Changing the side chains of a minibinder against ribosomal protein bS6

The binder covers a face of strands on bS6, a protein of the small subunit of the bacterial ribosome. Hydrophobic and aromatic side chains fill the middle of this face, with a loop along one edge and a highly charged helical tail along another.

Target sequence: MRYYETMMILKSSLDHEGTEGVITNFKGLIQKLGGKVIDEERWGRRKLAYPIKHQESGIYAILYFTGEGDLVKELDRVMKITDEVTRYRIVKRDDLLKKSLMRGE

Starting binder, a helical chain of 80 residues: NQEEIEEKIVQKFIKELLFMIMELKQVNEEMLRESVKEFAEKARKFTPSMRRRVIEILESILEEGDELLKRVLEEVRKMQ

A model of the two together, with the target as the first chain:
């Protein structure tokens, strides 16, 4: 079992329903690939330090999940081709295993 | 509990740093230097234990090409 987080900056043009849909789709994908969604963090709409594809802001979110190594490869592939995702980074969080701490407290 | 508070502060620092990398699409030396200065100044105010935790996490997540993370890691190491 490995701990991961996927950090994402979504298109600022998304409304609430669009944002929920994108995040729900990624949660569903993680589960379909044999992972488990542990938690999520919503940082909301924030101004970018540097514009990306003519966008001056983005919607910031993090999903925390566990799973096997092949999950990450497929998640990375899907996020890379998802138009609503301006930027993303999937981070292996072995440090969270050592502390037995998850986002939430 | 002090340890839990410190861990949350460290984790927030790491997440802010990772989002900054995602925002900096390409290396702009001036923005990079300012970002390193900002994160280094914040880390300087941490306890030695918190800085050790920052180093541990950055070493675990650092990837090839992560210039901001690499420079922040170098600065925090100097504080020890």
């Amino acid at each position: 079992m490995r701990y991961y987080e996927t950090m994402m900056i979504l298109k600022s043009s998304l409304d609430h329903e669009g944002t929920e849909g994108v995040i729900t789709n990624f949660k569903g994908l993680i589960q379909k690939l044999g992972g488990k969604v542990i938690d999520e963090e919503r940082w909301g709409r924030r101004k970018l330090a540097y514009p990306i594809k003519h966008q001056e802001s983005g919607i910031y979110a993090i999903l925390y999940f566990t799973g096997e190594g092949d999950l990450v490869k497929e998640l990375d592939r899907v996020m890379k081709i998802t138009d609503e995702v301006t930027r993303y980074r999937i981070v292996k969080r072995d440090d969270l295993l050592k502390k037995s701490l998850m986002r939430g407290e | 509990n002090q340890e839990e508070i410190e861990e949350k502060i460290v984790q927030k620092f790491i997440k802010e740093l990772l989002f900054m990398i995602m925002e900096l699409k390409q290396v702009n030396e001036e923005m990079l230097r300012e970002s390193v200065k900002e994160f280094a100044e914040k880390a300087r105010k941490f306890t030695p234990s918190m800085r050790r935790r920052v180093i541990e996490i950055l070493e675990s997540i650092l990837e090839e090409g992560d210039e901001l993370l690499k420079r922040v890691l170098e600065e925090v190491r100097k504080m020890q």

Every structure and every verdict on binding here comes from computation, not experiment.

The binder's first helix lies across the strands, with Phe19 and Met22 against the target's Met7 and Ile9, while its third helix reaches the tail near the target's Asp95. Each mutant is made from the working design, initially the starting binder, and replaces it only if predicted to bind better.

The first mutant combines Leu18 to Phe, Phe19 to Ile and Glu56 to Leu, and its predicted affinity is severely compromised. The binder's Phe19 rests against the target's Met7, Ile9, Trp43, Tyr60 and Ile62, and the smaller Ile reaches neither isoleucine. Phe18 trades the target's Arg89 for Glu5 and Val91, while Leu56 gives up a salt bridge to the target's Lys98. A poorly filled hydrophobic patch is a plausible cause, but any of these changes could contribute.

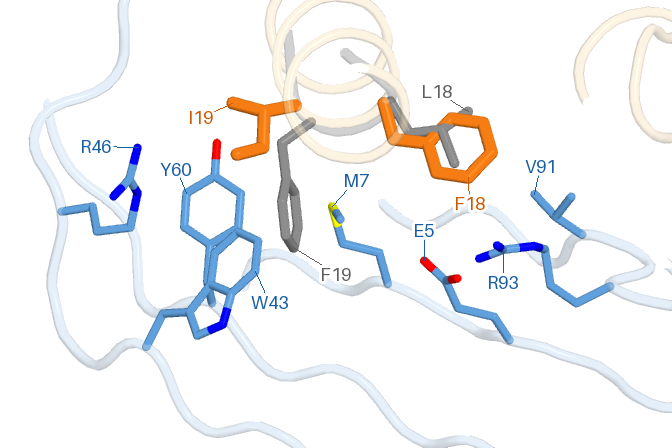
Phe19 to Ile and Leu18 to Phe near the target's Met7, Trp43, Tyr60 and Val91, with old side chains gray, new ones orange and target residues blue. Throughout, dashed lines are the polar contacts of just the one model drawn; a bond that most other predictions lack is treated as absent in the text.

Phe19 to Gly, on its own, is predicted to hinder binding. Without a side chain, this binder position only grazes the target's Met7 and Tyr60, and the nearby Lys15 and Glu16 also lose some packing. The ring probably earns its place by shielding a broad nonpolar surface from water.

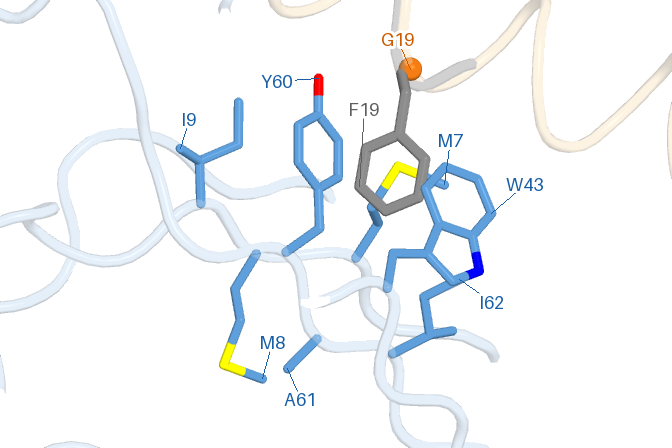
Phe19 to Gly beside the target's Met7, Ile9, Trp43, Tyr60 and Ile62.

With Lys8 to Arg, Glu16 to Lys and Arg53 to Ala, the binder is expected to hold the target about as tightly as before. Position 8 makes no lasting contact either way, and Lys16 lies against the target's Trp43 as Glu did. Ala53 loses a salt bridge and a hydrogen bond to the target's Asp95, while the binder's Glu7 gains a salt bridge to Lys99 in the tail. The Asp95 pairing seems dispensable, or else its loss is offset.

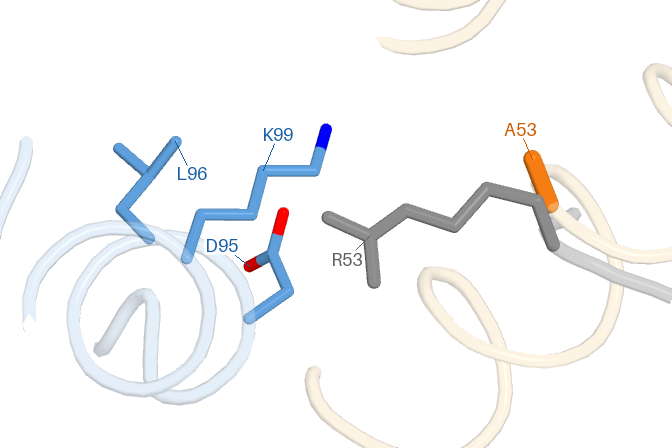
Arg53 to Ala near the target's Asp95, Leu96 and Lys99.

Gln26 to Gly is modelled as a tighter binder than the working design. Neither residue, in the loop after the binder's first helix, touches the target steadily, and the binder's Met20 even loses its contact with the target's Ala49. The contacts do not explain the gain, though glycine may permit a more comfortable backbone turn. This mutant becomes the working design.

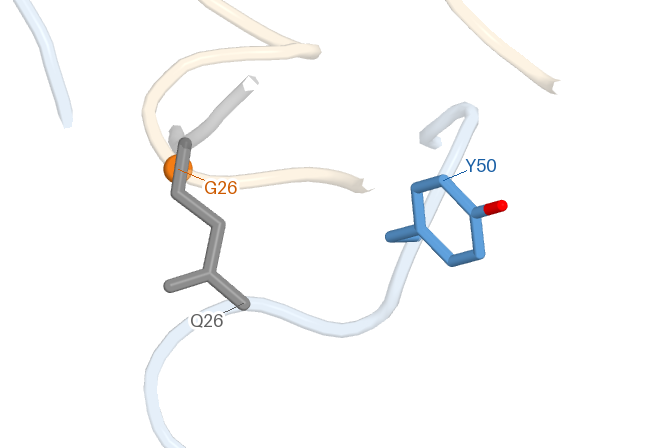
Gln26 to Gly near the target's Tyr50.

When Ile21 to Gln, Val27 to Ala and Asn28 to Pro are added, computed engagement of the target intensifies. Position 21 still brushes the target's Arg89, position 27 still leans on its Tyr50, and position 28 has no steady partner. Elsewhere, the binder's Met31 gains contact with the target's Ala49, and Ile61 forms a backbone hydrogen bond with its Arg89, while Lys15 loses some packing. Proline may stiffen the loop and help seat the helices, but no single change can take the credit. All three are carried forward.

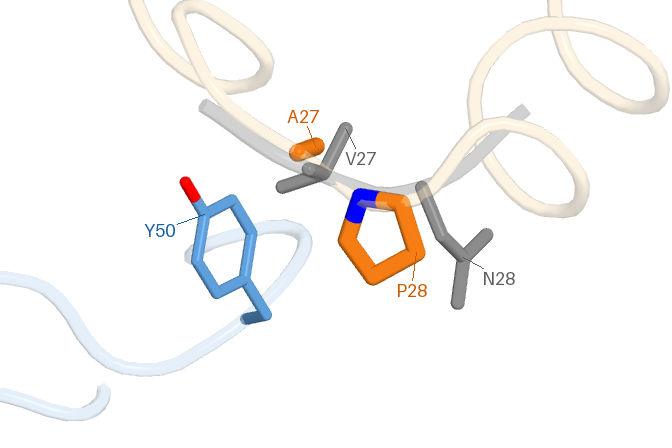
Val27 to Ala and Asn28 to Pro beside the target's Tyr50.

The mutant with Gln21 to Lys, Ile61 to Val and Met79 to Leu is predicted to bind less strongly. Lys21 puts a positive charge near the target's Arg89, which suggests repulsion. Val61 keeps the backbone hydrogen bond and the packing against the target's Val91, although a shorter side chain may fit less snugly. Position 79 stays off the interface.

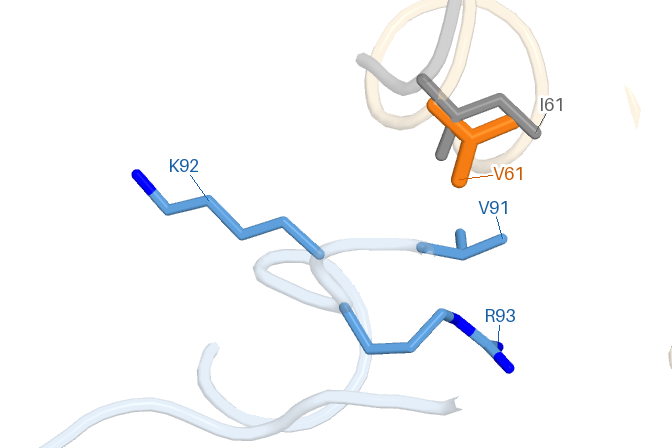
Ile61 to Val near the target's Val91, Lys92 and Arg93.

For Met20 to Ile, predicted affinity is essentially unaltered. Met lies against the target's Ala49, whereas the shorter, branched Ile hardly reaches it. This peripheral contact appears to count for little, and the working design keeps Met.

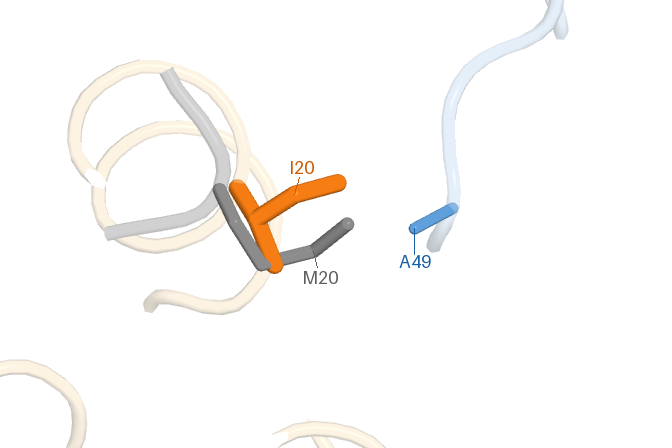
Met20 to Ile beside the target's Ala49.

Together, Glu7 to Arg and Glu23 to Ala greatly hinder binding in the model. The binder's Glu23 packs against the target's Leu48, Ala49 and Tyr60, and hydrogen bonds to both Tyr60 and the backbone of Ala49. Alanine can make neither bond and only skims the site. Arg7, meanwhile, brings a like charge near the target's Arg103, so both changes may be costly.

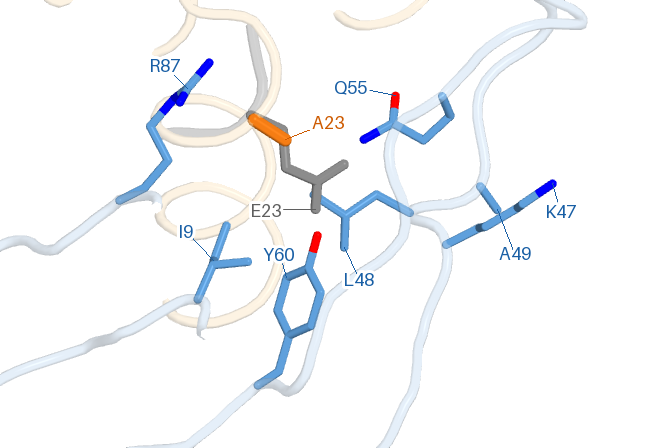
Glu23 to Ala among the target's Leu48, Ala49 and Tyr60.

With Lys15 to Glu, Phe19 to Tyr and Glu23 to Phe, the modelled binder holds the target far more loosely. Glu15 swaps a salt bridge with the target's Glu41 for one with Arg93, but also approaches the target's negative Glu5. Tyr19 keeps the ring's packing and adds hydrogen bonds to the target's backbone at Met8 and Ala61. Phe23 loses both of glutamate's hydrogen bonds, and the whole binder shifts. New contacts need not mean a better fit when they come with a displaced binder.

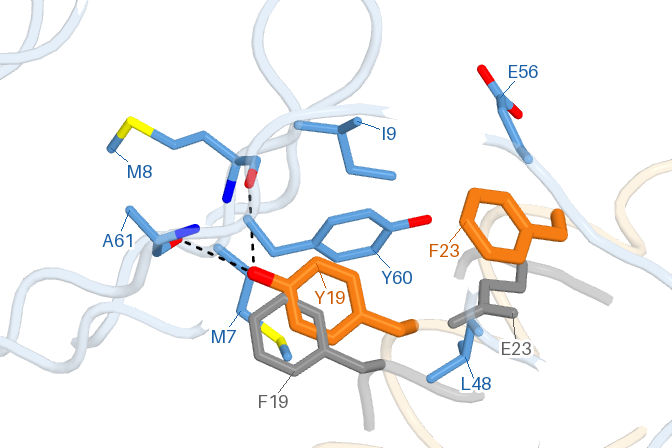
Phe19 to Tyr and Glu23 to Phe near the target's Met8, Ile9, Tyr60 and Ala61.

Glu7 to Asp with Ile14 to Ser is probably indistinguishable from the working design in predicted binding. The shorter Asp7 keeps its negative charge but only just reaches the target's Lys99, and position 14 has no steady partner before or after. Close packing at position 7 seems unnecessary.

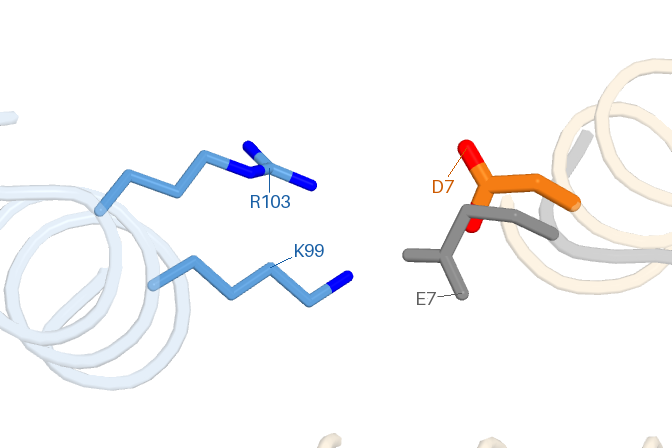
Glu7 to Asp near the target's Lys99 and Arg103.

With Gln11 to Met, computed engagement of the target stays much the same. The binder's Gln hydrogen bonds to the target's Arg93, while Met packs against it instead. Arginine offers both a polar tip and a nonpolar stem, which may be why either partner serves.

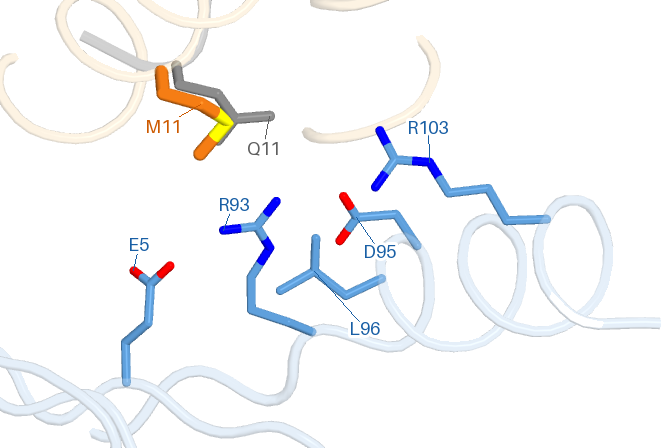
Gln11 to Met near the target's Arg93, Asp95 and Leu96.

The mutant carrying Glu4 to Met and Glu16 to Gln is predicted to bind about as strongly as the working design. Position 4 gives up only a glancing contact with the target's Arg103. Gln16 lies against the target's Trp43, as Glu and Lys do, suggesting that this contact depends little on charge.

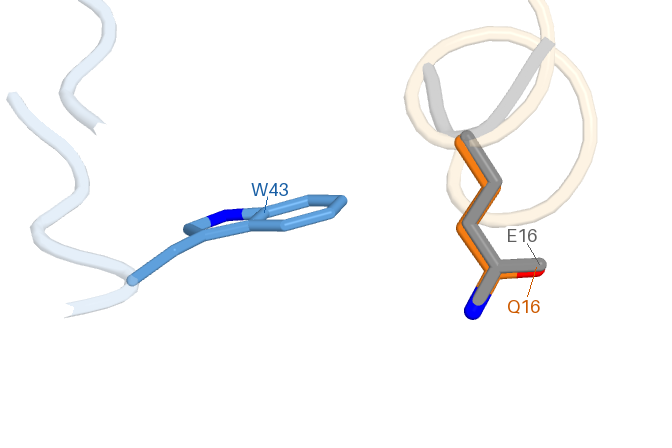
Glu16 to Gln beside the target's Trp43.

For Glu23 to Asp with Ile61 to Val, predicted affinity is compromised. Asp23 keeps the hydrogen bond to the target's Tyr60 and gains a backbone one with Arg87, but loses the bond to the backbone of Ala49. The binder's Leu24 and Lys25 also let go of the target's Tyr50. Being one carbon shorter, Asp probably cannot span the site as Glu does. Val61 keeps its contacts, but it appears in an earlier weaker mutant too and may share the blame.

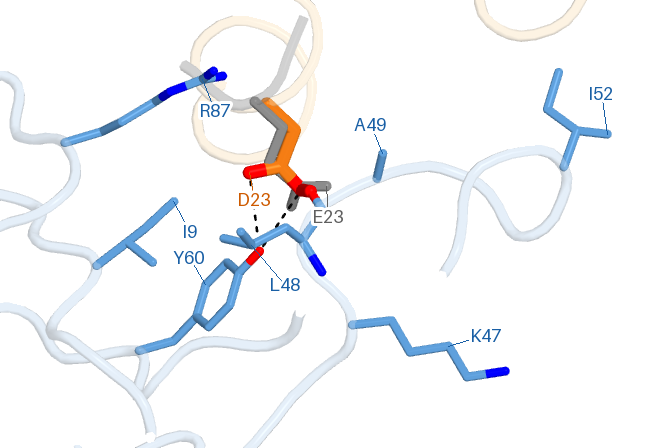
Glu23 to Asp among the target's Leu48, Ala49, Tyr60 and Arg87.

Glu4 to Met with Glu23 to Lys is expected to hinder binding severely. Lys23 touches the target's Ile9 and Leu48 but makes neither of glutamate's hydrogen bonds. Since Met4 is tolerated in an earlier mutant, position 23 is the likely cause. A backbone amide calls for a hydrogen bond acceptor, and lysine's charged tip can only donate.

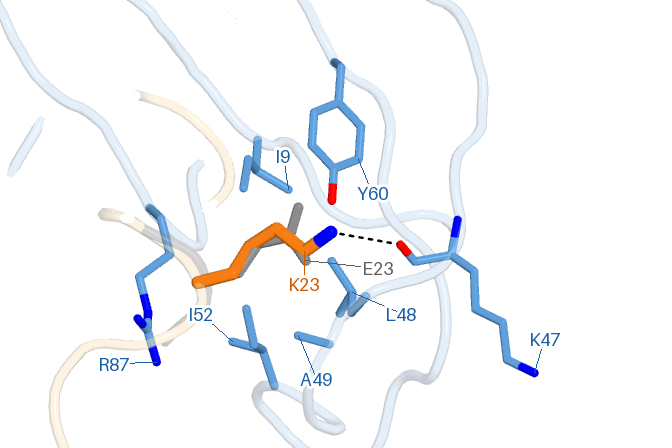
Glu23 to Lys among the target's Ile9, Leu48, Ala49 and Tyr60.

With Lys12 to Arg and Leu18 to Ile, the binder is predicted to grip the target more tightly. Lys12 has no steady partner, whereas Arg12 lies against the target's Trp43, despite the like charge of the target's Arg46 nearby. Arginine's flat, positive end is well suited to an aromatic ring. Ile18 keeps the target's Met7 and Arg89 but leaves Val91, and the binder's Lys15 moves its salt bridge from the target's Glu41 to Glu5. The new tryptophan contact is an attractive explanation, but the changes are not tested apart. Both enter the working design.

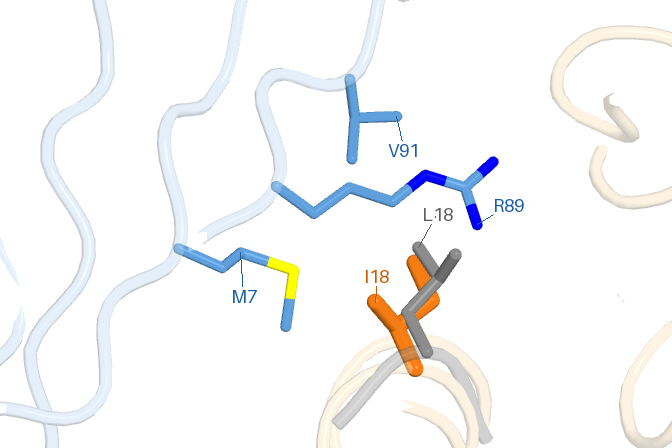
Leu18 to Ile near the target's Met7, Arg89 and Val91.

Glu3 to Gln is modelled as probably no different from the new working design. Glu only brushes the target's Arg103, and Gln has no lasting contact, so this end of the binder's first helix seems to contribute little.

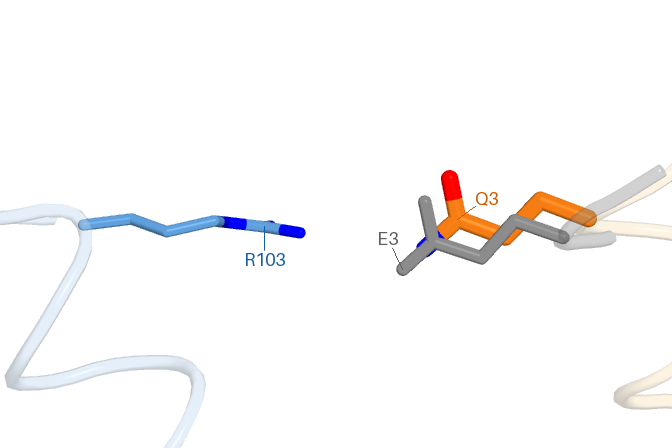
Glu3 to Gln near the target's Arg103.

With Met20 to Ile and Ile57 to Val, computed engagement is about unchanged. Ile20 again loosens the contact with the target's Ala49, while position 57 goes from grazing the target's Arg93 and Asp95 to resting on Asp95. These edge positions appear to tolerate modest changes of shape.

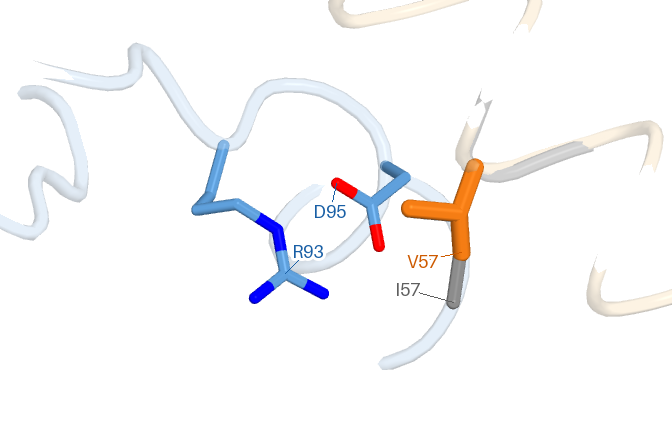
Ile57 to Val near the target's Arg93 and Asp95.

The mutant with Phe19 to Thr and Asp66 to Leu is predicted to bind far less strongly. It cannot be placed on the target with confidence, so its contacts are unknown. Small, polar Thr replaces the ring that covers the hydrophobic patch, and Leu cannot form the salt bridge that Asp66 makes with the target's Arg89. Both losses may matter.

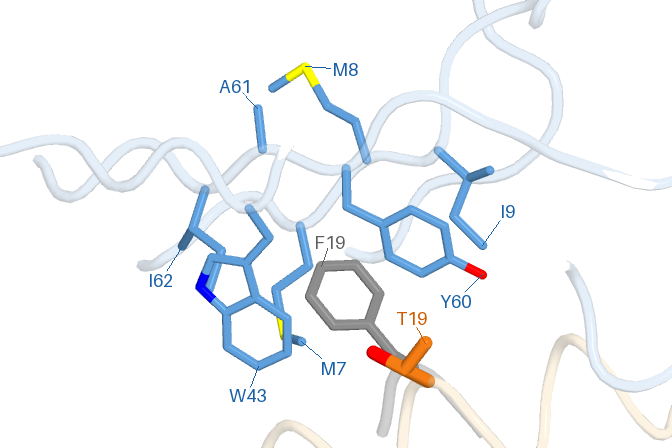
Phe19 to Thr near the target's Met7, Ile9, Trp43, Tyr60 and Ile62, with the mutant laid onto the working design's pose.

For Glu7 to Pro, Arg53 to Lys and Ile61 to Glu, predicted affinity is compromised. Pro7 loses a salt bridge to the target's Lys99 and may disturb the binder's first helix. Lys53 loses the bridge to the target's Asp95, a loss tolerated earlier with Ala. Glu61 gains one to the target's Arg93, but sets a charge against its nonpolar Val91. The new pairing apparently does not repay the combined cost.

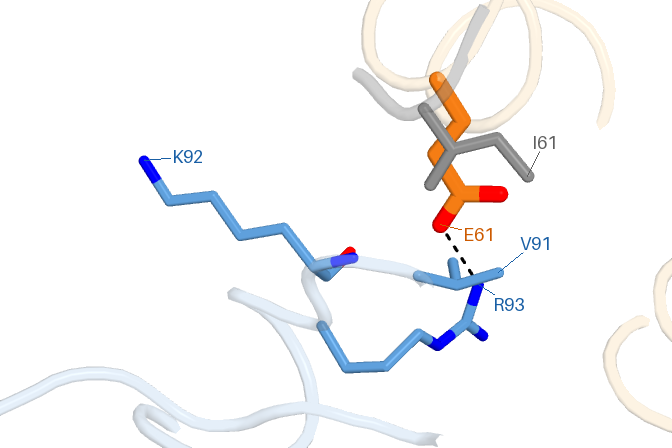
Ile61 to Glu near the target's Val91, Lys92 and Arg93.

The best design overall carries Lys12 to Arg, Leu18 to Ile, Ile21 to Gln, Gln26 to Gly, Val27 to Ala and Asn28 to Pro. Its interface is modelled with confidence, and it is predicted to bind far better than the starting binder.

Final sequence: NQEEIEEKIVQRFIKELIFMQMELKGAPEEMLRESVKEFAEKARKFTPSMRRRVIEILESILEEGDELLKRVLEEVRKMQ

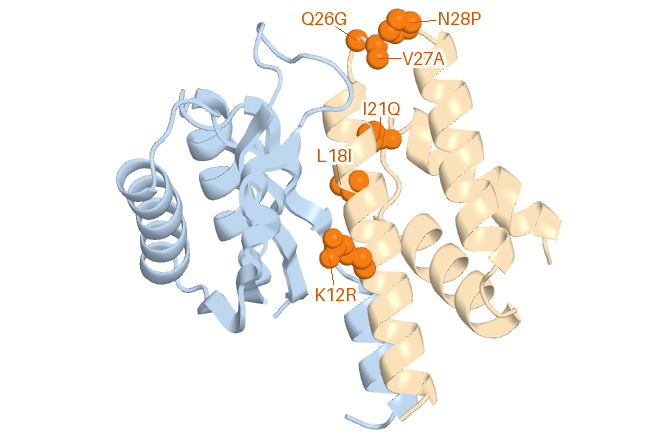
The whole final complex, with the target pale blue, the binder pale orange and the side chains that differ from the start as orange spheres.

Above all, the predictions favor keeping two anchors on the binder's first helix. Position 19 wants a large nonpolar ring, Phe, over the target's Met7, Ile9, Trp43, Tyr60 and Ile62. Position 23 wants Glu, with the length and accepting oxygens to bond to both the target's Tyr60 and the backbone of Ala49. Every mutant that replaces either anchor is predicted to be weaker, though most carry other changes too.

Around these, the favored binder has Ile18 and the untested Met22 on the target's Met7, Arg12 against its Trp43, Lys15 paired with a target glutamate, Ile61 on its Val91 and Asp66 opposite its Arg89. The predictions also favor Gly26, Ala27 and Pro28 in the loop beside the target's Tyr50, perhaps for their backbone shape. Binder positions 3, 4, 11, 16, 20 and 57 tolerate the changes tried. The predictions argue against shrinking the ring at 19 or shortening or reversing the charge at 23 and, less firmly, against positive charges at 7 and 21, where the target presents arginines of its own.